# Fitting a minibinder to 5-formyltetrahydrofolate cyclo-ligase

The site considered here, on 5-formyltetrahydrofolate cyclo-ligase from Trueperella pyogenes, mixes glycine-rich loops, hydrophobic side chains and charges of both signs. A binder must cover the nonpolar parts while giving buried polar groups partners to replace the water they lose. All structures and outcomes below come from computational prediction, not measurement, and real binding may differ.

Target: MSISSLSIPDLVDAEVEEAKQLLRAAVREHRKQRSKRKIAELADVWVPTVMDFLGDATLVACYVSTKLEPPTYGVLQALHDAGKRVLLPKLGPGLSRAWGLFEPGTELVEMAPGRPPEPAGDSYENTILSDVEAMIIPALAISREGARLGQGGGWYDRALKQVNPDAPVGAMIYPEEFLEVRIPQDEMDVSVPYAILPTAIMPTDIAKKSHPQLS

Starting minibinder: MSEEERFADDFWRRFNALDDERQLRAFAVVDDLIDFNPDLDEDTIRARAAESDADPDVVLGGYRLHMDAEPFRPFRRRYRRLRRAYRRRYRRLR

Structure prediction before any mutation:
């Protein structure tokens, strides 16, 4: 069965948090329709696109995808094979937000049921992100203006405030999740410069203001 | 009263019975599960809460109120206000 197109709910009178939740529900439900086989095909297609985005960067941040997220396992393998050093989310003390370094020889370990595996070894606080040369993040959707819709737990909104300001940041999303409609934001939300679709790197208005030639 | 209303009322009763420390701990677990485990069953959610010494029923309720949004819409706004206040406090403490 082909997957239906993503239907955007009516947001006209919704306040910021309600609008975000309506969009989240729509995107999550749409993602459930995508088959495991299709996700695996797209995982392979994303690899050259993400590697092109990262370019010559040697220390990068990325994520370990969950079942329905844009899959990173091919990307992570390619980064590892290229000898890149990869920061991945890691559970810190007291559920604090931490990072682990994934590099050749590092084991990825499942630390809790259902949680994506994380690098064995030391934990680093968000301040390590000031050293990254590029960053790949998850999102449910990205708007043309660069607004990011996340799951709602706040991990990446906090992390993005600490990232090296010269490092390009790209969110991996499925093609239909690059939205023409505005995604409402509050003060804590952080906008992003790039959406990384399986076959295209899409600059948002944030990136276009910094690099006018991308318009 | 609908099944969704009974669930939401039960969540608020359980949540309000917790002291501040336990409320904050429950929210911290819900936030982590939301970001890293968006497709968990109830048994796994309860086990993860217990592992973190958080109330399993409150964590489950918070996760469902966030993730299963549409039937619980009238109750989500209050939940999100509490979560925003919690996240501001938690960030300042960490």

Each trial makes substitutions in the incumbent, the best binder so far, and is compared with it.

## Trial 1: D31H, F36R, M67F

In the starting binder, D31 rests on target G153, F36 on target P89, R115 and W155, and M67 on target R28. With all three replaced, the design is predicted to bind far worse.

No reliable pose emerges, so new contacts cannot be read. An arginine beside target R115 could be repelled, but the substitutions cannot be judged separately.

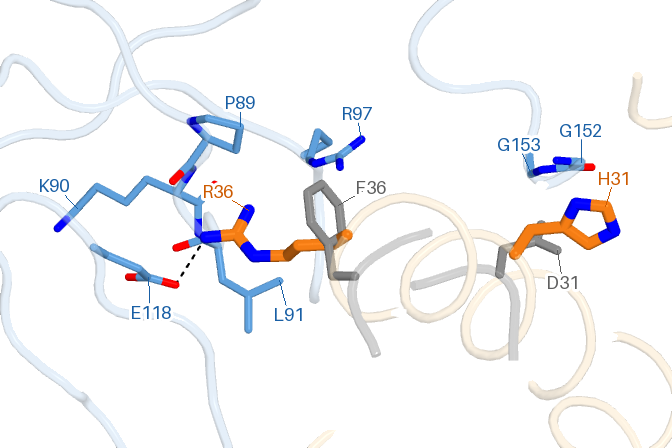
F36R and D31H near target P89, R97, G152 and G153, with old side chains gray, new ones orange and target residues blue. Throughout, dashed lines are the polar contacts of just the one model drawn; the text counts only contacts that most of the models share.

## Trial 2: H66N

Binder H66 hydrogen-bonds through its backbone to target Q21 and also bonds to the backbone of target Q151. Asparagine leaves the modelled interface about as good as before, and the incumbent stays.

N66 keeps the Q21 bond and loses the one to Q151, which therefore seems to contribute little.

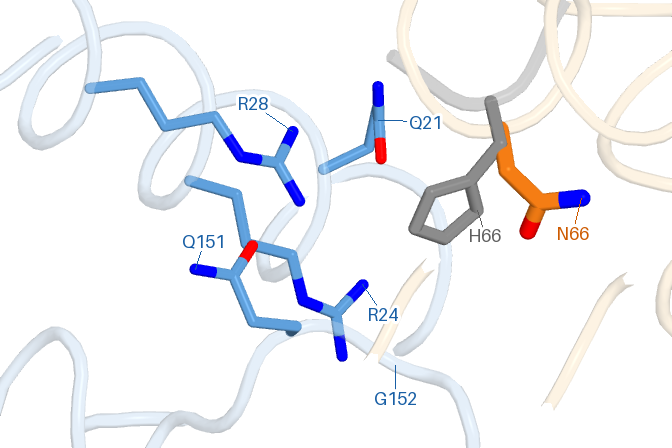
H66N beside target Q21, R24, R28, Q151 and G152.

## Trial 3: R48L, H66S, R78E

Binder R48 touches target A112 and lies near the like-charged target R115. H66 bonds to target Q21 and Q151, while R78 has no lasting contact. Predicted binding is essentially unchanged, and none of the substitutions is kept.

L48 lies against target R115, S66 retains the backbone bond to Q21, and E78 stays out of contact. Removing a likely repulsion brings no net benefit in this combination.

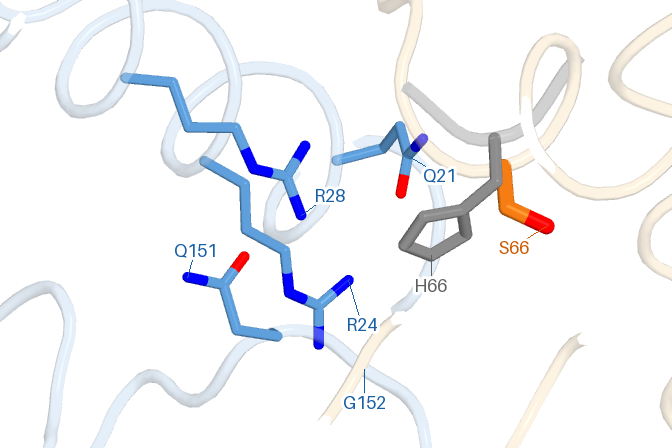
H66S with target Q21, R24, R28, Q151 and G152.

## Trial 4: N37A, R80Y, R87K

Binder N37 and R87 hydrogen-bond to the backbones of target G114 and G152, respectively, and R80 leans on target E17. The modelled interface neither improves nor deteriorates, so the incumbent stands.

A37 only grazes G114, K87 keeps the G152 bond, and Y80 spreads across target E17, E18 and Q21. Binder R73 loses its salt bridge to E18, so gains and losses may cancel.

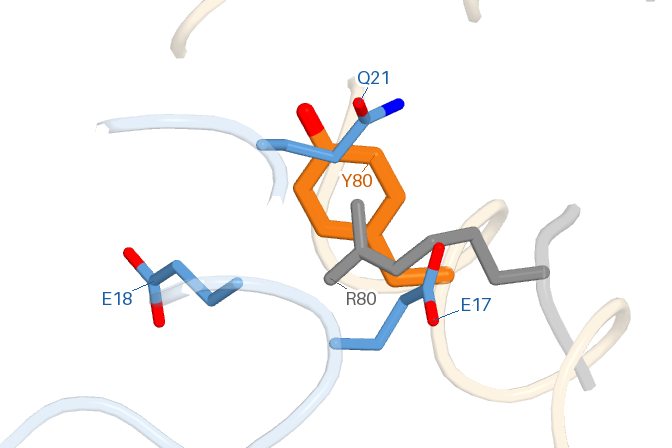
R80Y alongside target E17, E18 and Q21.

## Trial 5: H66F

The histidine bonded to target Q21 and Q151 now becomes phenylalanine. This design is predicted to bind much more tightly and becomes the incumbent.

F66 preserves the backbone bond to Q21 and also packs against Q21 and target G152. Glycine leaves its backbone exposed, offering a surface that a flat ring can cover. Since asparagine and serine brought no gain, nonpolar packing probably matters more here than side-chain hydrogen bonding.

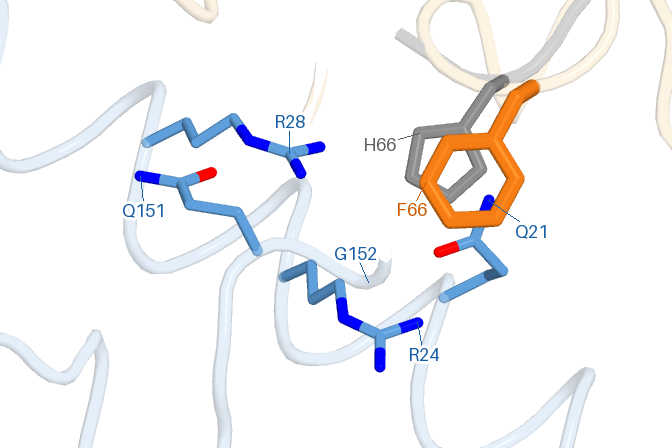
H66F among target Q21, R24, R28, Q151 and G152.

## Trial 6: A28M, P38D, R91D

In the incumbent, A28 touches target L95, P38 touches target Q151, and R91 has no steady partner. The modelled interface improves, and all three substitutions are carried forward.

M28 offers L95 a longer hydrophobic side chain. D38 hydrogen-bonds to target T66 and the backbone of K67 and L68, while D91 forms a salt bridge with target R158. Each is chemically sensible, but the gain belongs to the set.

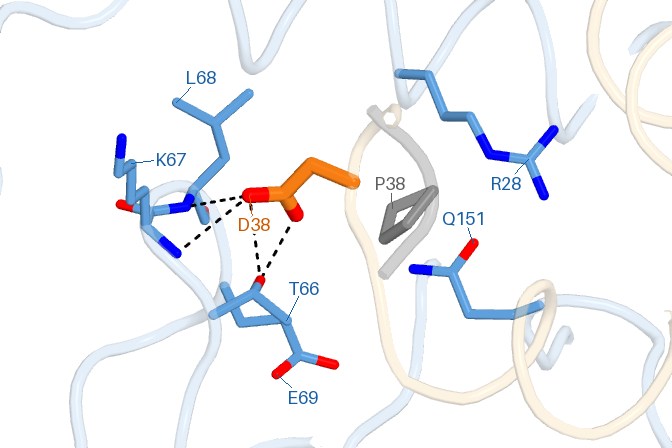
P38D beside target T66, K67, L68, E69 and Q151.

## Trial 7: S52E

Binder S52, in the third helix, sits against target L95. With glutamate, the design is predicted to bind about equally well, and serine is retained.

E52 still touches L95 and finds no salt bridge, consistent with a leucine having nothing to offer a charge.

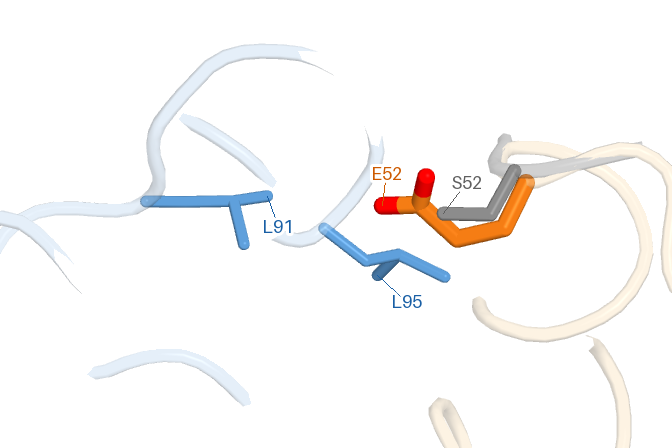
S52E near target L91 and L95.

## Trial 8: D38G, R48L, S52T

Binder D38 bonds to the target's T66–L68 loop, R48 now rests on target P113, and S52 touches target L95. Together, the replacements are predicted to bind more weakly and are dropped.

The binder shifts position. G38 hardly reaches T66, L48 meets target L95 and R115, and T52 meets target G94 and L95. Binder D32 loses its salt bridge to R115 and M28 leaves L95, so the new packing may come at the expense of established contacts.

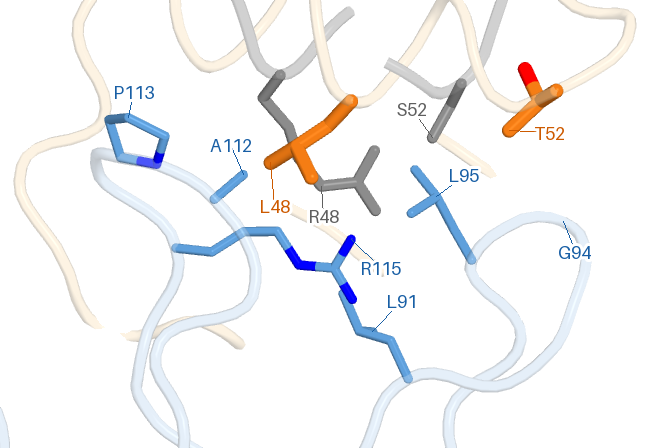
R48L and S52T with target G94, L95, A112, P113 and R115.

## Trial 9: E51H

Binder E51 lies against target P113. Histidine makes no appreciable difference to predicted binding, and the incumbent remains.

H51 hydrogen-bonds to the backbone of target M111 and packs against A112 and P113. Extra contacts need not mean a better design, perhaps because water serves this loop equally well.

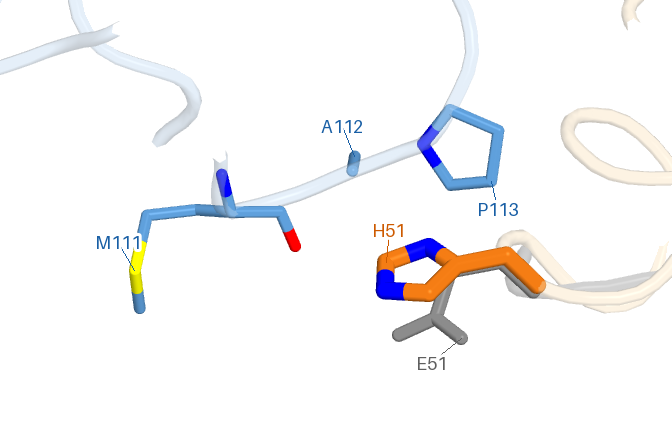
E51H next to target M111, A112 and P113.

## Trial 10: D38P

Binder D38, with its hydrogen bonds to the target's T66–L68 loop, reverts to proline. The modelled interface holds level, and aspartate stays.

P38 gives up those bonds and returns to target Q151. Proline's rigidity may compensate, and the result cautions against crediting D38 with the gain in trial 6.

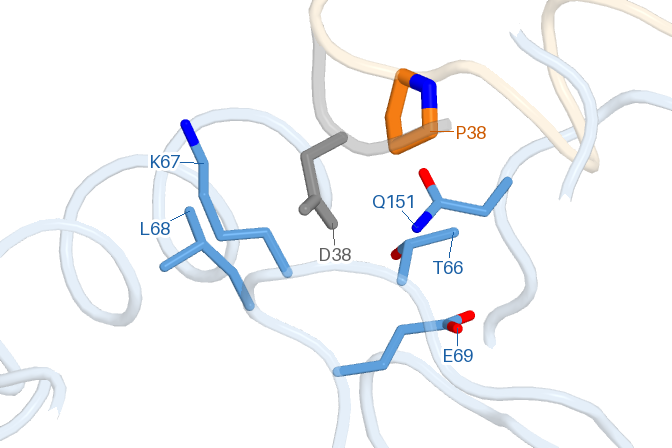
D38P with target T66, K67, L68, E69 and Q151.

## Trial 11: F36L

Binder F36 nestles among target P89, R115, P116 and W155. On changing it to leucine, the modelled interface deteriorates sharply, so phenylalanine is kept.

Of those partners, L36 reaches only R115. Hydrophobicity alone appears insufficient: the pocket probably needs a broad aromatic ring to span its prolines and tryptophan.

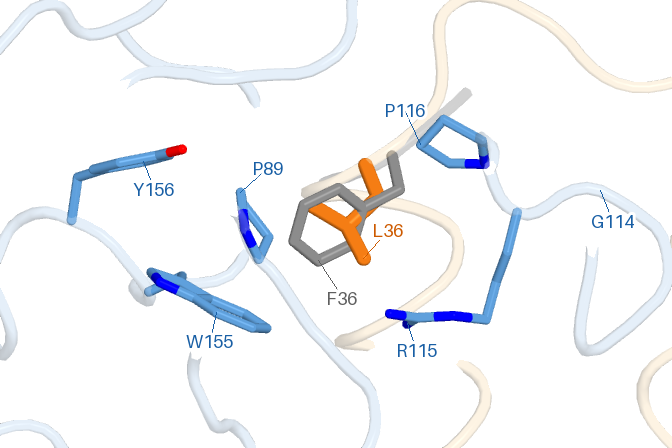
F36L amid target P89, R115, P116 and W155.

## Trial 12: M28A, D38G, R48L, F66S

Binder M28 touches target L95, D38 holds the target's T66–L68 loop, R48 touches target P113, and F66 covers target Q21 and G152. The variant is predicted to bind much more weakly and is set aside.

In a shifted pose, A28 loses L95, G38 makes only glancing contacts, and L48 meets target L95 and R115. S66 keeps just its backbone bond to Q21. Trial 5 makes the missing ring a likely contributor, although D38G and R48L also accompanied the shift in trial 8.

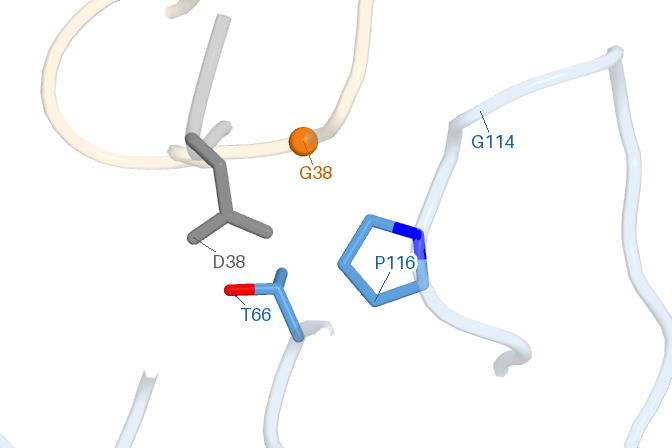
D38G near target T66, G114 and P116, with the old binder superimposed on the new pose.

## Trial 13: M28Y, F36Y, F66M, R73F

Binder M28 contacts target L95, F36 fills the pocket by target W155, F66 covers target Q21 and G152, and R73 forms a salt bridge with target E18. Predicted binding worsens, leaving the incumbent in place.

Y28 still touches L95, but Y36 trades W155 for target R97, M66 lacks the ring's packing, and F73 merely rests on E18. Disturbing both phenylalanine sites is a plausible cause, though no substitution is isolated.

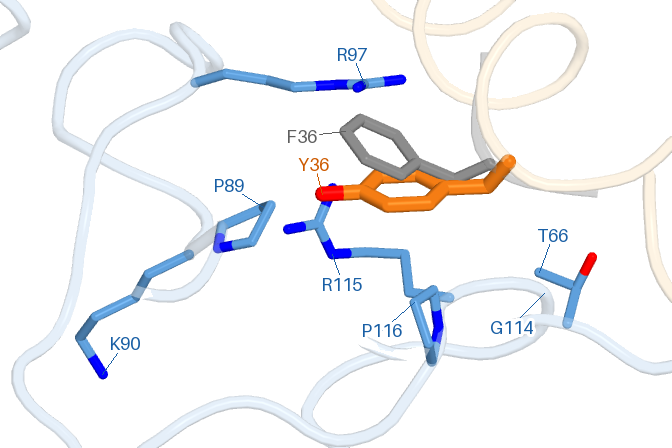
F36Y with target T66, P89, R97, R115 and P116.

## Trial 14: N37G, E51H, Y90F, R94Q

Binder N37 bonds to the backbone of target G114, E51 touches target P113, Y90 lies against target R97 and R158, and R94 has no stable contact. The resulting design is predicted to bind better and takes over as incumbent.

G37 just brushes G114, and H51 repeats its contacts from trial 9. F90 packs against target L95 and R97, Q94 touches target S96 and hydrogen-bonds to R97, and binder D91 gains a salt bridge to R97. Because E51H alone was neutral, a better fit around R97 is a reasonable but unproven explanation.

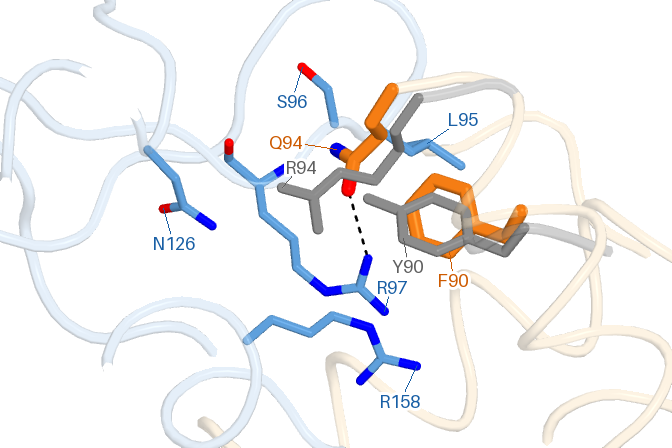
Y90F and R94Q near target L95, S96, R97 and R158.

## Trial 15: F7A

Binder F7, in the first helix, makes no sustained contact with the target. The alanine variant is predicted to bind worse and is not adopted.

A7 makes no contact either, yet binder R80 loses its salt bridges to target E15 and E18. Local contacts do not explain this; F7 may support the binder's own fold.

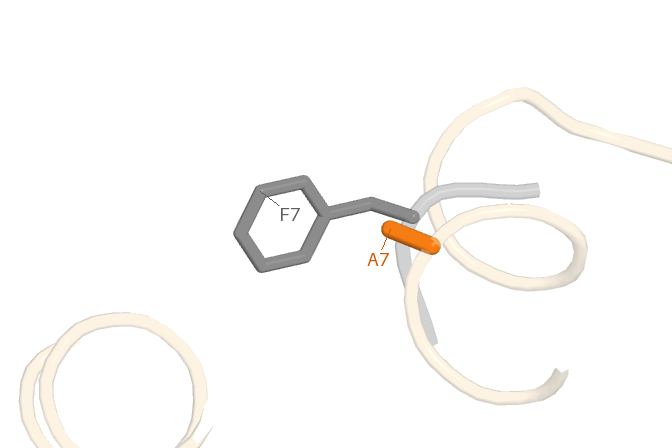
F7A, with no target residue close enough to be drawn.

## What this target wants from a binder

The best design comes from trial 14 and carries A28M, N37G, P38D, E51H, H66F, Y90F, R91D and R94Q. It is predicted to bind far better than the starting binder, with a confidently modelled interface.

Final sequence: MSEEERFADDFWRRFNALDDERQLRAFMVVDDLIDFGDDLDEDTIRARAAHSDADPDVVLGGYRLFMDAEPFRPFRRRYRRLRRAYRRRFDRLQ

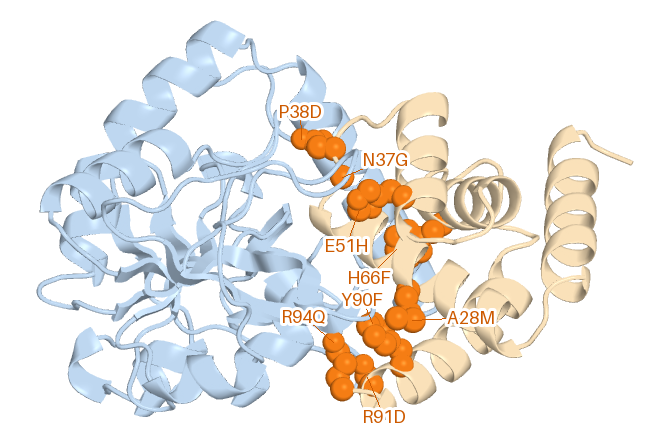
The final complex, with the target pale blue, the binder pale orange and side chains that differ from the start as orange spheres.

The predictions most clearly favor phenylalanine at two binder positions: 36, among target P89, R115, P116 and W155, and 66, against target Q21 and G152.

Polar contacts surround these rings, though their individual worth is untested. Binder D35 bonds to the target's G153–W155 backbone, D32 pairs with target R115, and R76 and R80 meet target glutamates. With support only from combined substitutions, the predictions also favor hydrophobic M28 and F90 on target L95, and acidic D91 and neutral Q94 toward target R97.

Binder positions 38, 51 and 52 tolerate some variation. The models argue against giving up either interface phenylalanine, combining D38G with R48L, or trimming F7 simply because it does not touch the target.